# Nanobody substitutions at the surface of a pimeloyl-ACP methyl ester carboxylesterase

The starting design is a 113-residue nanobody that sits against helices and loops of its target, a pimeloyl-ACP methyl ester carboxylesterase from Actinomycetota.

Target sequence, possibly a single domain: MANIVLVGGAWIGAWAWRAVTPELRAAGHQVYPLTLTGFGDRAHLGTPETDLSDHVQDVIAAIEAEELTDVVLVGHSYAGSVVTVVADRIPERLAKVIYVAGVTPEHGKRLFDLIPGVEEIMQAMADAEGDGWRIPFISDETLDLYYGEHGLTGQHLGWLRTHAHGVPIATHREVIKLATPDSSPVPRVFVHCTGDGPAHELPHYGRDWVRAEIATGHWPMATKPVELAALLDRLVVA

Starting design: DVQLQASGGGSVQAGGSLRLSCVASQNIRILLNMGWYRQVPGSQRERVALIFAEITKYAGSVEGRFTISRDNAKNSIYLQMNNLKPEDSAVYYCRAELVKEYWGQGTQVTVSS

The two are predicted to dock like this:
Amino acid sequence: MANIVLVGGAWIGAWAWRAVTPELRAAGHQVYPLTLTGFGDRAHLGTPETDLSDHVQDVIAAIEAEELTDVVLVGHSYAGSVVTVVADRIPERLAKVIYVAGVTPEHGKRLFDLIPGVEEIMQAMADAEGDGWRIPFISDETLDLYYGEHGLTGQHLGWLRTHAHGVPIATHREVIKLATPDSSPVPRVFVHCTGDGPAHELPHYGRDWVRAEIATGHWPMATKPVELAALLDRLVVA
Amino acid sequence: DVQLQASGGGSVQAGGSLRLSCVASQNIRILLNMGWYRQVPGSQRERVALIFAEITKYAGSVEGRFTISRDNAKNSIYLQMNNLKPEDSAVYYCRAELVKEYWGQGTQVTVSS
Repeated sequence: MANIVLVGGAWIGAWAWRAVTPELRAAGHQVYPLTLTGFGDRAHLGTPETDLSDHVQDVIAAIEAEELTDVVLVGHSYAGSVVTVVADRIPERLAKVIYVAGVTPEHGKRLFDLIPGVEEIMQAMADAEGDGWRIPFISDETLDLYYGEHGLTGQHLGWLRTHAHGVPIATHREVIKLATPDSSPVPRVFVHCTGDGPAHELPHYGRDWVRAEIATGHWPMATKPVELAALLDRLVVA
Repeated sequence: DVQLQASGGGSVQAGGSLRLSCVASQNIRILLNMGWYRQVPGSQRERVALIFAEITKYAGSVEGRFTISRDNAKNSIYLQMNNLKPEDSAVYYCRAELVKEYWGQGTQVTVSS
């Protein structure tokens, strides 16, 4: 039995884990799927200033309010940045961090610094469709180009588009600061989605992270939720 | 609105080369998913090549023969088409994305055997 906190990336919220959560609960875990401020079904709470620090506080506050310890903290995509900072700030609460196709941030850099040119593009999208500060969900063509063999077709894609919301661009502009960037007492597991695009490959850090794979694209909670839940269940005890 | 002006089509013998150009009315550094599509009468428009940030993607039928590139200073993208085959004959359209998709007027490419 573990306390599992699930944090989804850009455009999604707790609802994206809807098929994963029951599988993990059936395996005997306490499961806490979260929606970050300004994301998903909390989009109405976002502001132009909503940033990574707000999201770090969202996760910390949830862990503290539920009085959780030995937390398995799962970060998907963008939320890899959030969970990395959470692990830096409250390592005593965490048993491990699991990245599911997660961003692995660099101390001293912004998320926009990791992909040259992307900030200008995302600001233009926000200007055009997001009131100047919300990054909208992307087109089919951009999904195919940027996210590789993502597996989002028909029903899965329709579901994401219906419920996705634009996300505050300021979350990508905050410089990430870690107290222990080269050493952490919290074990790390990286789950690689083999269908993901090249922009989401784990860089070589020289860290002793556990590596695992799932044979699907960037959103395994949508395309392979039962397999993802079984994998996460195994990684909790490992 | 984004306006796209495609040019560079023409007639060429099989094995030859052509270079298509597409000039945008806006700074292409902010345009998403720019690329080239082609269409033969009676068929659906086919994706040929795309460029997004530093990522390129090609249709399997043209990979290794066609190269998409861009020149931000000229607000242009290009399609270098080498080793052309008769089946490459089509009207070629450039496309860009921002709020919505924008299409240039087509430019005809004809490859004779």

Numbering runs sequentially along each chain and follows no antibody scheme. CDR1 lies on the target helix around Ile121 and reaches Thr142, while CDR2 covers target Leu145 and Tyr146. CDR3 touches target Ala124, Ala128 and Glu129, and places both basic and acidic side chains near target Glu141. All structures and binding changes here are computational predictions rather than laboratory observations.

## Round 1

Binder isoleucine 30 changes to threonine, and glutamate 54 to isoleucine. Ile30 rests against target Glu120 and Ala124, while Glu54 only grazes Pro116.

Predicted affinity following these substitutions turns out higher, and the variant becomes the working design. Thr30 keeps only the Ala124 contact, and Ile54 settles against Pro116. A nonpolar side chain plausibly suits the proline ring, but neither substitution can be credited alone.

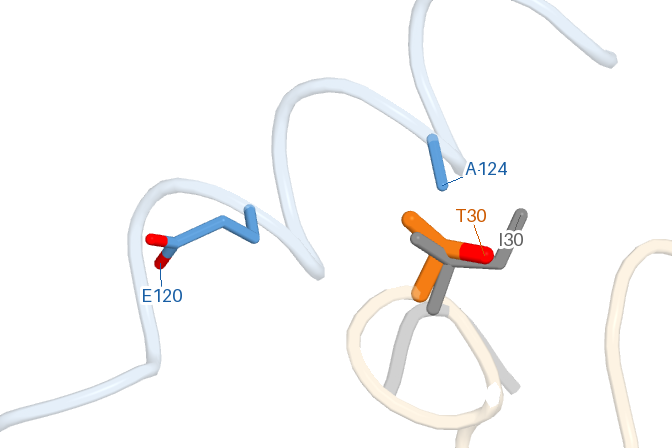
Isoleucine 30 to threonine, with the old side chain in gray, the new one in orange, and target Glu120 and Ala124 in blue. Here and below, any dashes link polar atoms that lie close in one sampled model; the text follows the consensus of the predictions, so the two can differ.

## Round 2

Binder glutamate 97, which hydrogen-bonds to target Ser139, changes to arginine.

The variant's predicted affinity sinks below that of the working design, so Glu97 stays. No reliable pose emerges. Arginine may fit poorly among its present neighbors, but there are no contacts to confirm this.

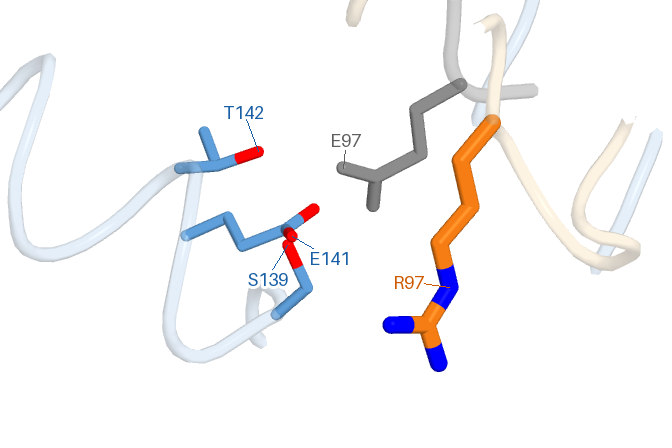
Glutamate 97 to arginine, with target Ser139, Glu141 and Thr142.

## Round 3

Binder arginine 29 changes to tyrosine, and valine 99 to asparagine. In the working design, Arg29 only brushes target Glu120 and Ile121, and Val99 lies against Ala128.

The pair is predicted to be affinity-lowering and is dropped. The variant cannot be placed on the target with confidence, which leaves the cause unresolved.

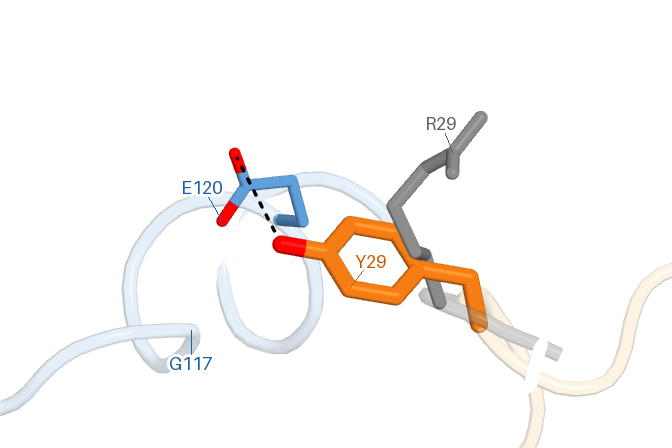
Arginine 29 to tyrosine, with target Gly117 and Glu120.

## Round 4

Binder asparagine 33 changes to lysine. Asn33 sits against target Thr142 and hydrogen-bonds to it.

Computed affinity turns out far lower, and Asn33 remains. The pose is uncertain, but a long, charged side chain may be hard to accommodate where the short amide fits.

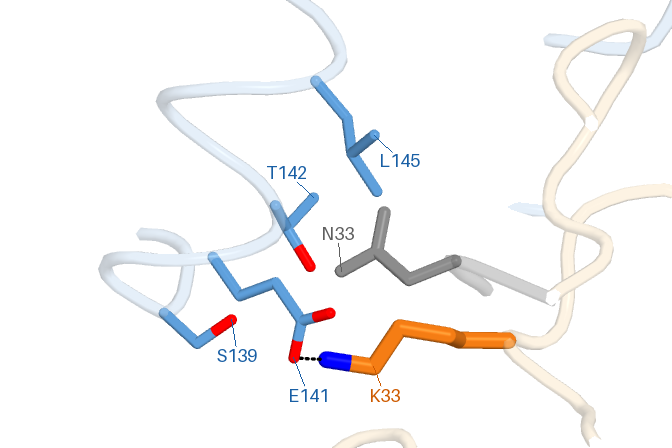
Asparagine 33 to lysine, with target Ser139, Glu141, Thr142 and Leu145.

## Round 5

Binder alanine 53 changes to leucine. Ala53 scarcely reaches target Pro116, Gly117, Val118 and Ile121.

The variant's modelled affinity rises above that of the working design, and Leu53 is carried forward. It lies against Gly117 and Ile121, probably filling space that alanine leaves open. Elsewhere, binder Thr30 meets target Glu120, and binder Leu32 and Glu97 engage target Thr142. Binder Asn33, Ile54 and Val99 lose their packing against Thr142, Pro116 and Ala128, respectively.

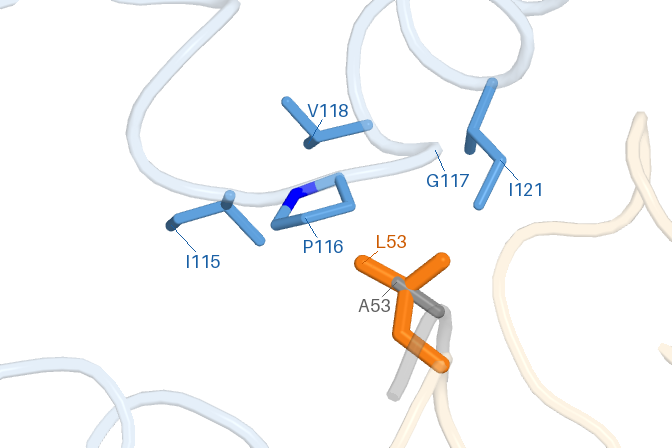
Alanine 53 to leucine, with target Pro116, Gly117, Val118 and Ile121.

## Round 6

Binder lysine 57 changes to glutamine, and valine 99 to threonine. Lys57 hydrogen-bonds to the backbone of target Asp144 and leans on Leu145, while Val99 now touches Glu129.

The variant is predicted to be strongly affinity-lowering and is set aside. Gln57 hardly reaches either of lysine's partners, whereas Thr99 contacts Ala128 and Glu129 and hydrogen-bonds to the latter. Losing the lysine contacts may outweigh that gain, although a polar residue at position 99 could carry its own cost.

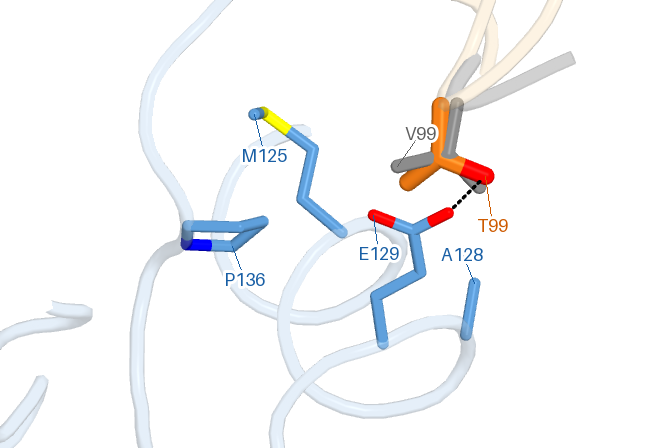
Valine 99 to threonine, with target Met125, Ala128, Glu129 and Pro136.

## Round 7

Binder isoleucine 55 changes to arginine. Ile55 nestles among target Leu145, Tyr146, Pro198 and Ala199.

Predicted affinity following the substitution is lower, so Ile55 stays. Arg55 retains only Leu145 and Tyr146, and binder Lys57 loses its hydrogen bond to the target backbone. A charged group seems a poor replacement while this position lies in a largely nonpolar patch.

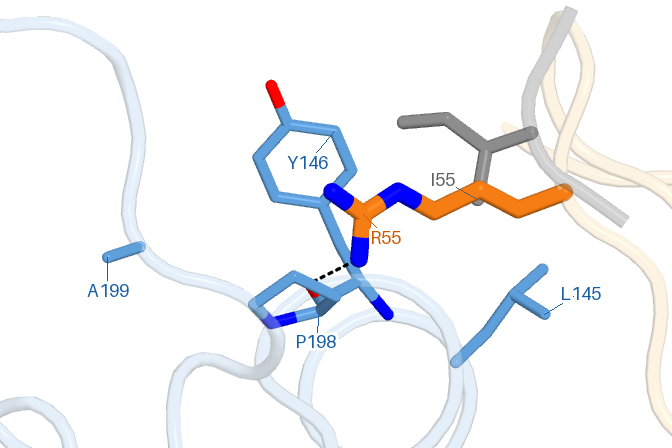
Isoleucine 55 to arginine, with target Leu145, Tyr146, Pro198 and Ala199.

## Round 8

Binder asparagine 33 changes to isoleucine, and valine 99 to methionine. Asn33 hydrogen-bonds to target Thr142, and Val99 rests on Glu129.

The variant's computed affinity climbs above that of the working design, and both substitutions are kept. Ile33 trades the hydrogen bond for packing against target Glu141, Thr142 and Leu145. Met99 stretches across Met125, Ala128, Glu129 and Pro136. Among other shifts, binder Leu53 gains target Tyr146, and binder Arg47 loses its salt bridge to Asp144. Broader packing probably explains the gain, though each substitution's share is unknown.

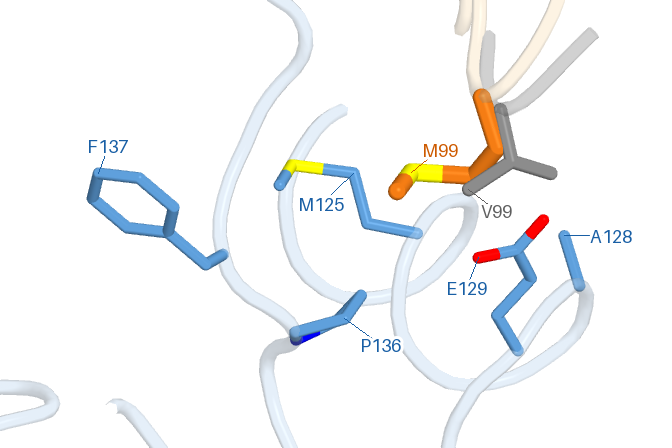
Valine 99 to methionine, with target Met125, Ala128, Glu129, Pro136 and Phe137.

## Round 9

Binder glutamate 97 changes to arginine again. Glu97 now hydrogen-bonds to target Ser139 and Thr142 and lies near the like charge of Glu141.

This time the substitution is predicted to be affinity-enhancing, and it joins the working design. Arg97 forms a salt bridge with Glu141, presumably turning repulsion into attraction. Since round 2 the binder has acquired Leu53, Ile33 and Met99, and one or more of these may allow arginine to reach its partner.

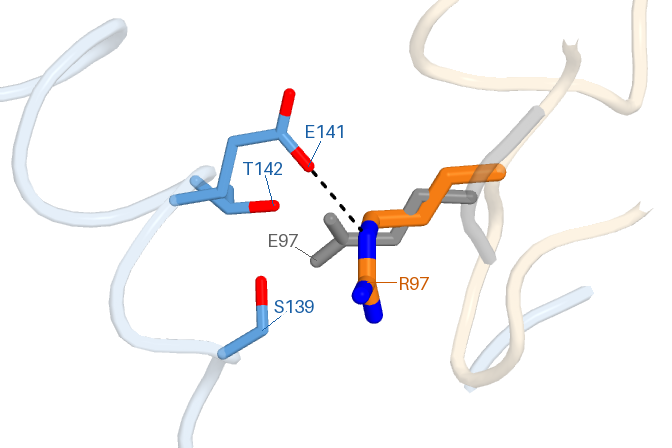
Glutamate 97 to arginine, beside target Ser139, Glu141 and Thr142.

## Round 10

Binder leucine 31 changes to tyrosine, and arginine 97 to histidine. Leu31 grazes target Ile121, and Arg97 pairs with Glu141.

Modelled affinity turns out lower, and neither substitution is kept. Tyr31 remains at the fringe, while His97 only brushes target Ser139 and Thr142. Histidine is shorter and mostly uncharged, so the lost salt bridge is a likely cause, though position 31 may contribute.

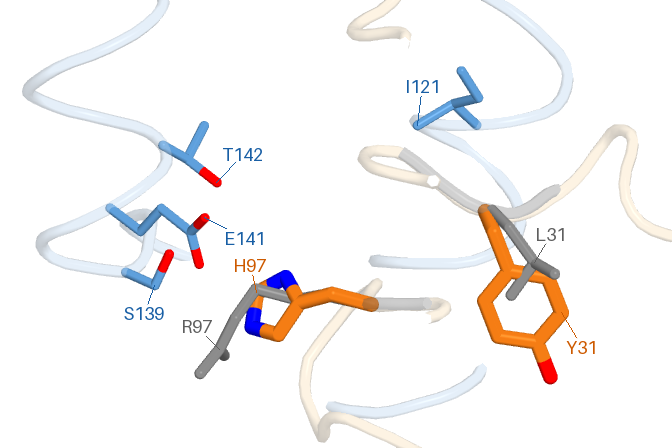
Arginine 97 to histidine and leucine 31 to tyrosine, with target Ile121, Ser139, Glu141 and Thr142.

## Round 11

Binder phenylalanine 52 changes to isoleucine, and isoleucine 55 to arginine. Phe52 covers target Leu145 and Tyr146, while Ile55 by now only skims Pro198.

The variant's predicted affinity stays about level, and the working design is unchanged. Ile52 keeps both of phenylalanine's partners, which Arg55 touches only lightly. Arginine may cost less than in round 7 because position 55 has little packing left to lose, although the two substitutions could also offset each other.

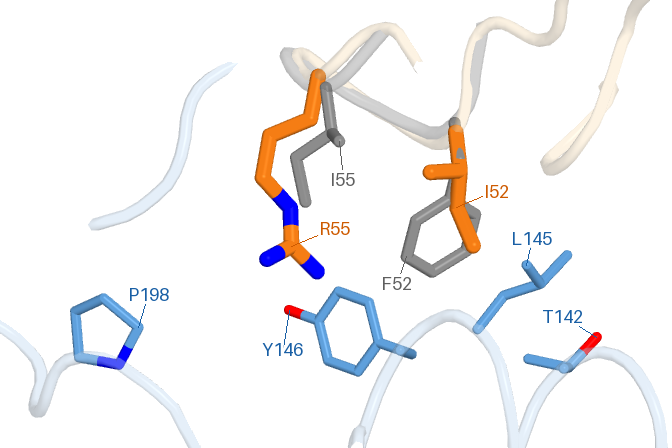
Phenylalanine 52 to isoleucine and isoleucine 55 to arginine, with target Thr142, Leu145, Tyr146 and Pro198.

## Round 12

Binder threonine 30 changes to valine, and methionine 99 to arginine. Thr30 touches target Ala124, and Met99 spans Met125, Glu129 and Pro136.

The pair is computed to be strongly affinity-lowering and is discarded. Val30 still touches Ala124. Arg99 gains a salt bridge to Glu129 and a hydrogen bond to the backbone of target Phe137, but leaves Met125 and Pro136. The polar bonds probably fail to repay the lost nonpolar packing, though an effect of Val30 cannot be excluded.

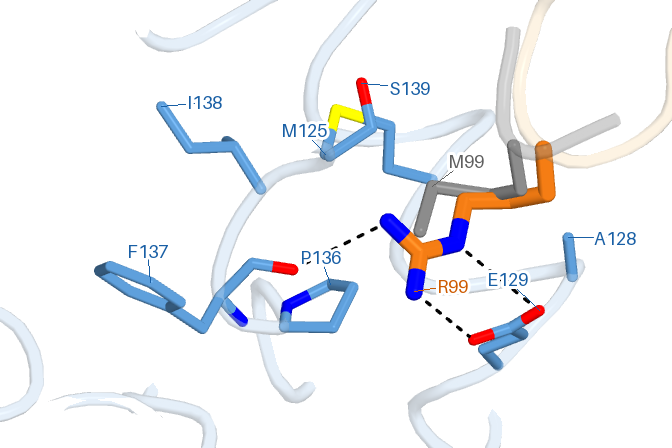
Methionine 99 to arginine, with target Met125, Glu129, Pro136 and Phe137.

## Round 13

Binder leucine 32 changes to phenylalanine, and phenylalanine 52 to tryptophan. Leu32 contacts target Ile121 and Thr142, and Phe52 rests on Leu145 and Tyr146.

Predicted affinity following these substitutions is far lower, so both are rejected. No dependable pose is found. Both side chains grow, and either could crowd the interface.

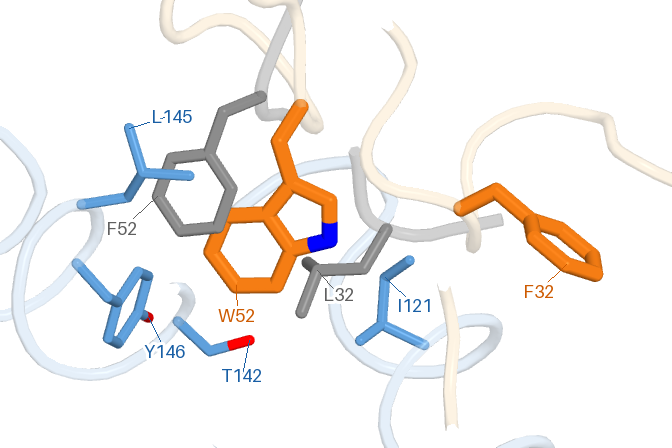
Phenylalanine 52 to tryptophan and leucine 32 to phenylalanine, with target Ile121, Thr142, Leu145 and Tyr146.

## Round 14

Binder leucine 50 changes to isoleucine, and phenylalanine 52 to methionine. Both original residues lie against target Leu145, and Phe52 also meets Tyr146.

The variant's affinity is expected to stay roughly level with the working design, which is retained. Ile50 and Met52 preserve those contacts, and binder Leu53 picks up target Gly117 and Val118. The patch appears to accept several nonpolar shapes.

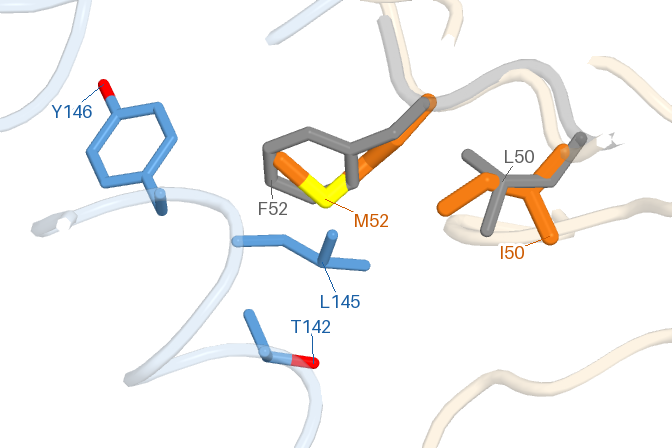
Phenylalanine 52 to methionine and leucine 50 to isoleucine, with target Thr142, Leu145 and Tyr146.

## Round 15

Binder leucine 31, in only glancing contact with target Ile121, changes to threonine.

The substitution is predicted to be affinity-lowering, and Leu31 stays. Thr31 touches Ile121 just as lightly, and binder Thr30 gains contact with target Glu120. These contacts do not explain the decline.

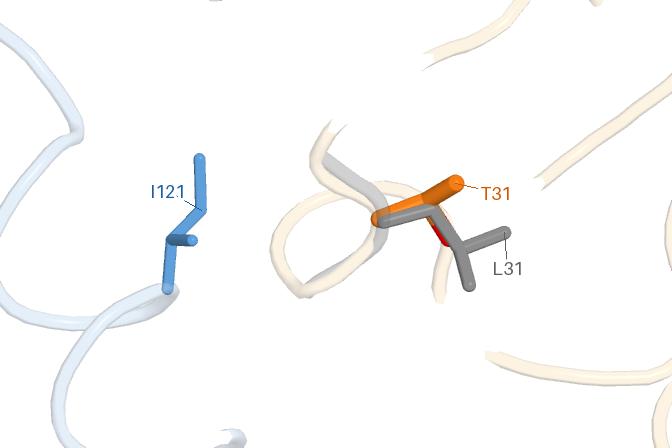
Leucine 31 to threonine, with target Ile121.

## The final design and what the target favors

The best design is the one from round 9, with predicted binding far better than the start and a confidently modelled interface. Its new residues are Thr30, Ile33, Leu53, Ile54, Arg97 and Met99.

Final design: DVQLQASGGGSVQAGGSLRLSCVASQNIRTLLIMGWYRQVPGSQRERVALIFLIITKYAGSVEGRFTISRDNAKNSIYLQMNNLKPEDSAVYYCRARLMKEYWGQGTQVTVSS

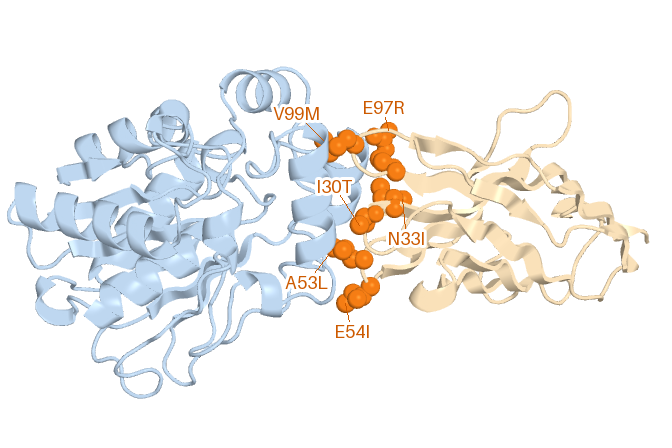
The final complex, with the target in pale blue, the binder in pale orange, and side chains that differ from the start as orange spheres.

The predictions favor nonpolar cover over target Leu145 and Tyr146, supplied by binder Ile33, Leu50, Phe52 and Leu53, with Lys57 alongside. In the pairs tried, position 50 tolerates isoleucine, and position 52 isoleucine or methionine. Binder Thr30, Leu32 and Leu98 line the target helix from Ile121 to Met125, and a long, nonpolar side chain at position 99 reaches target Met125 and Pro136.

Positive charge is favored opposite target Glu141, which pairs with binder Arg95 and Arg97, although Arg97 helps only in the design already carrying Leu53, Ile33 and Met99. The predictions argue against lysine at binder position 33, enlarging positions 32 and 52 together, and arginine at position 55 when that position is well packed. They also favor keeping Leu31 and, on evidence from paired substitutions only, keeping Lys57 and avoiding polar or charged residues at position 99.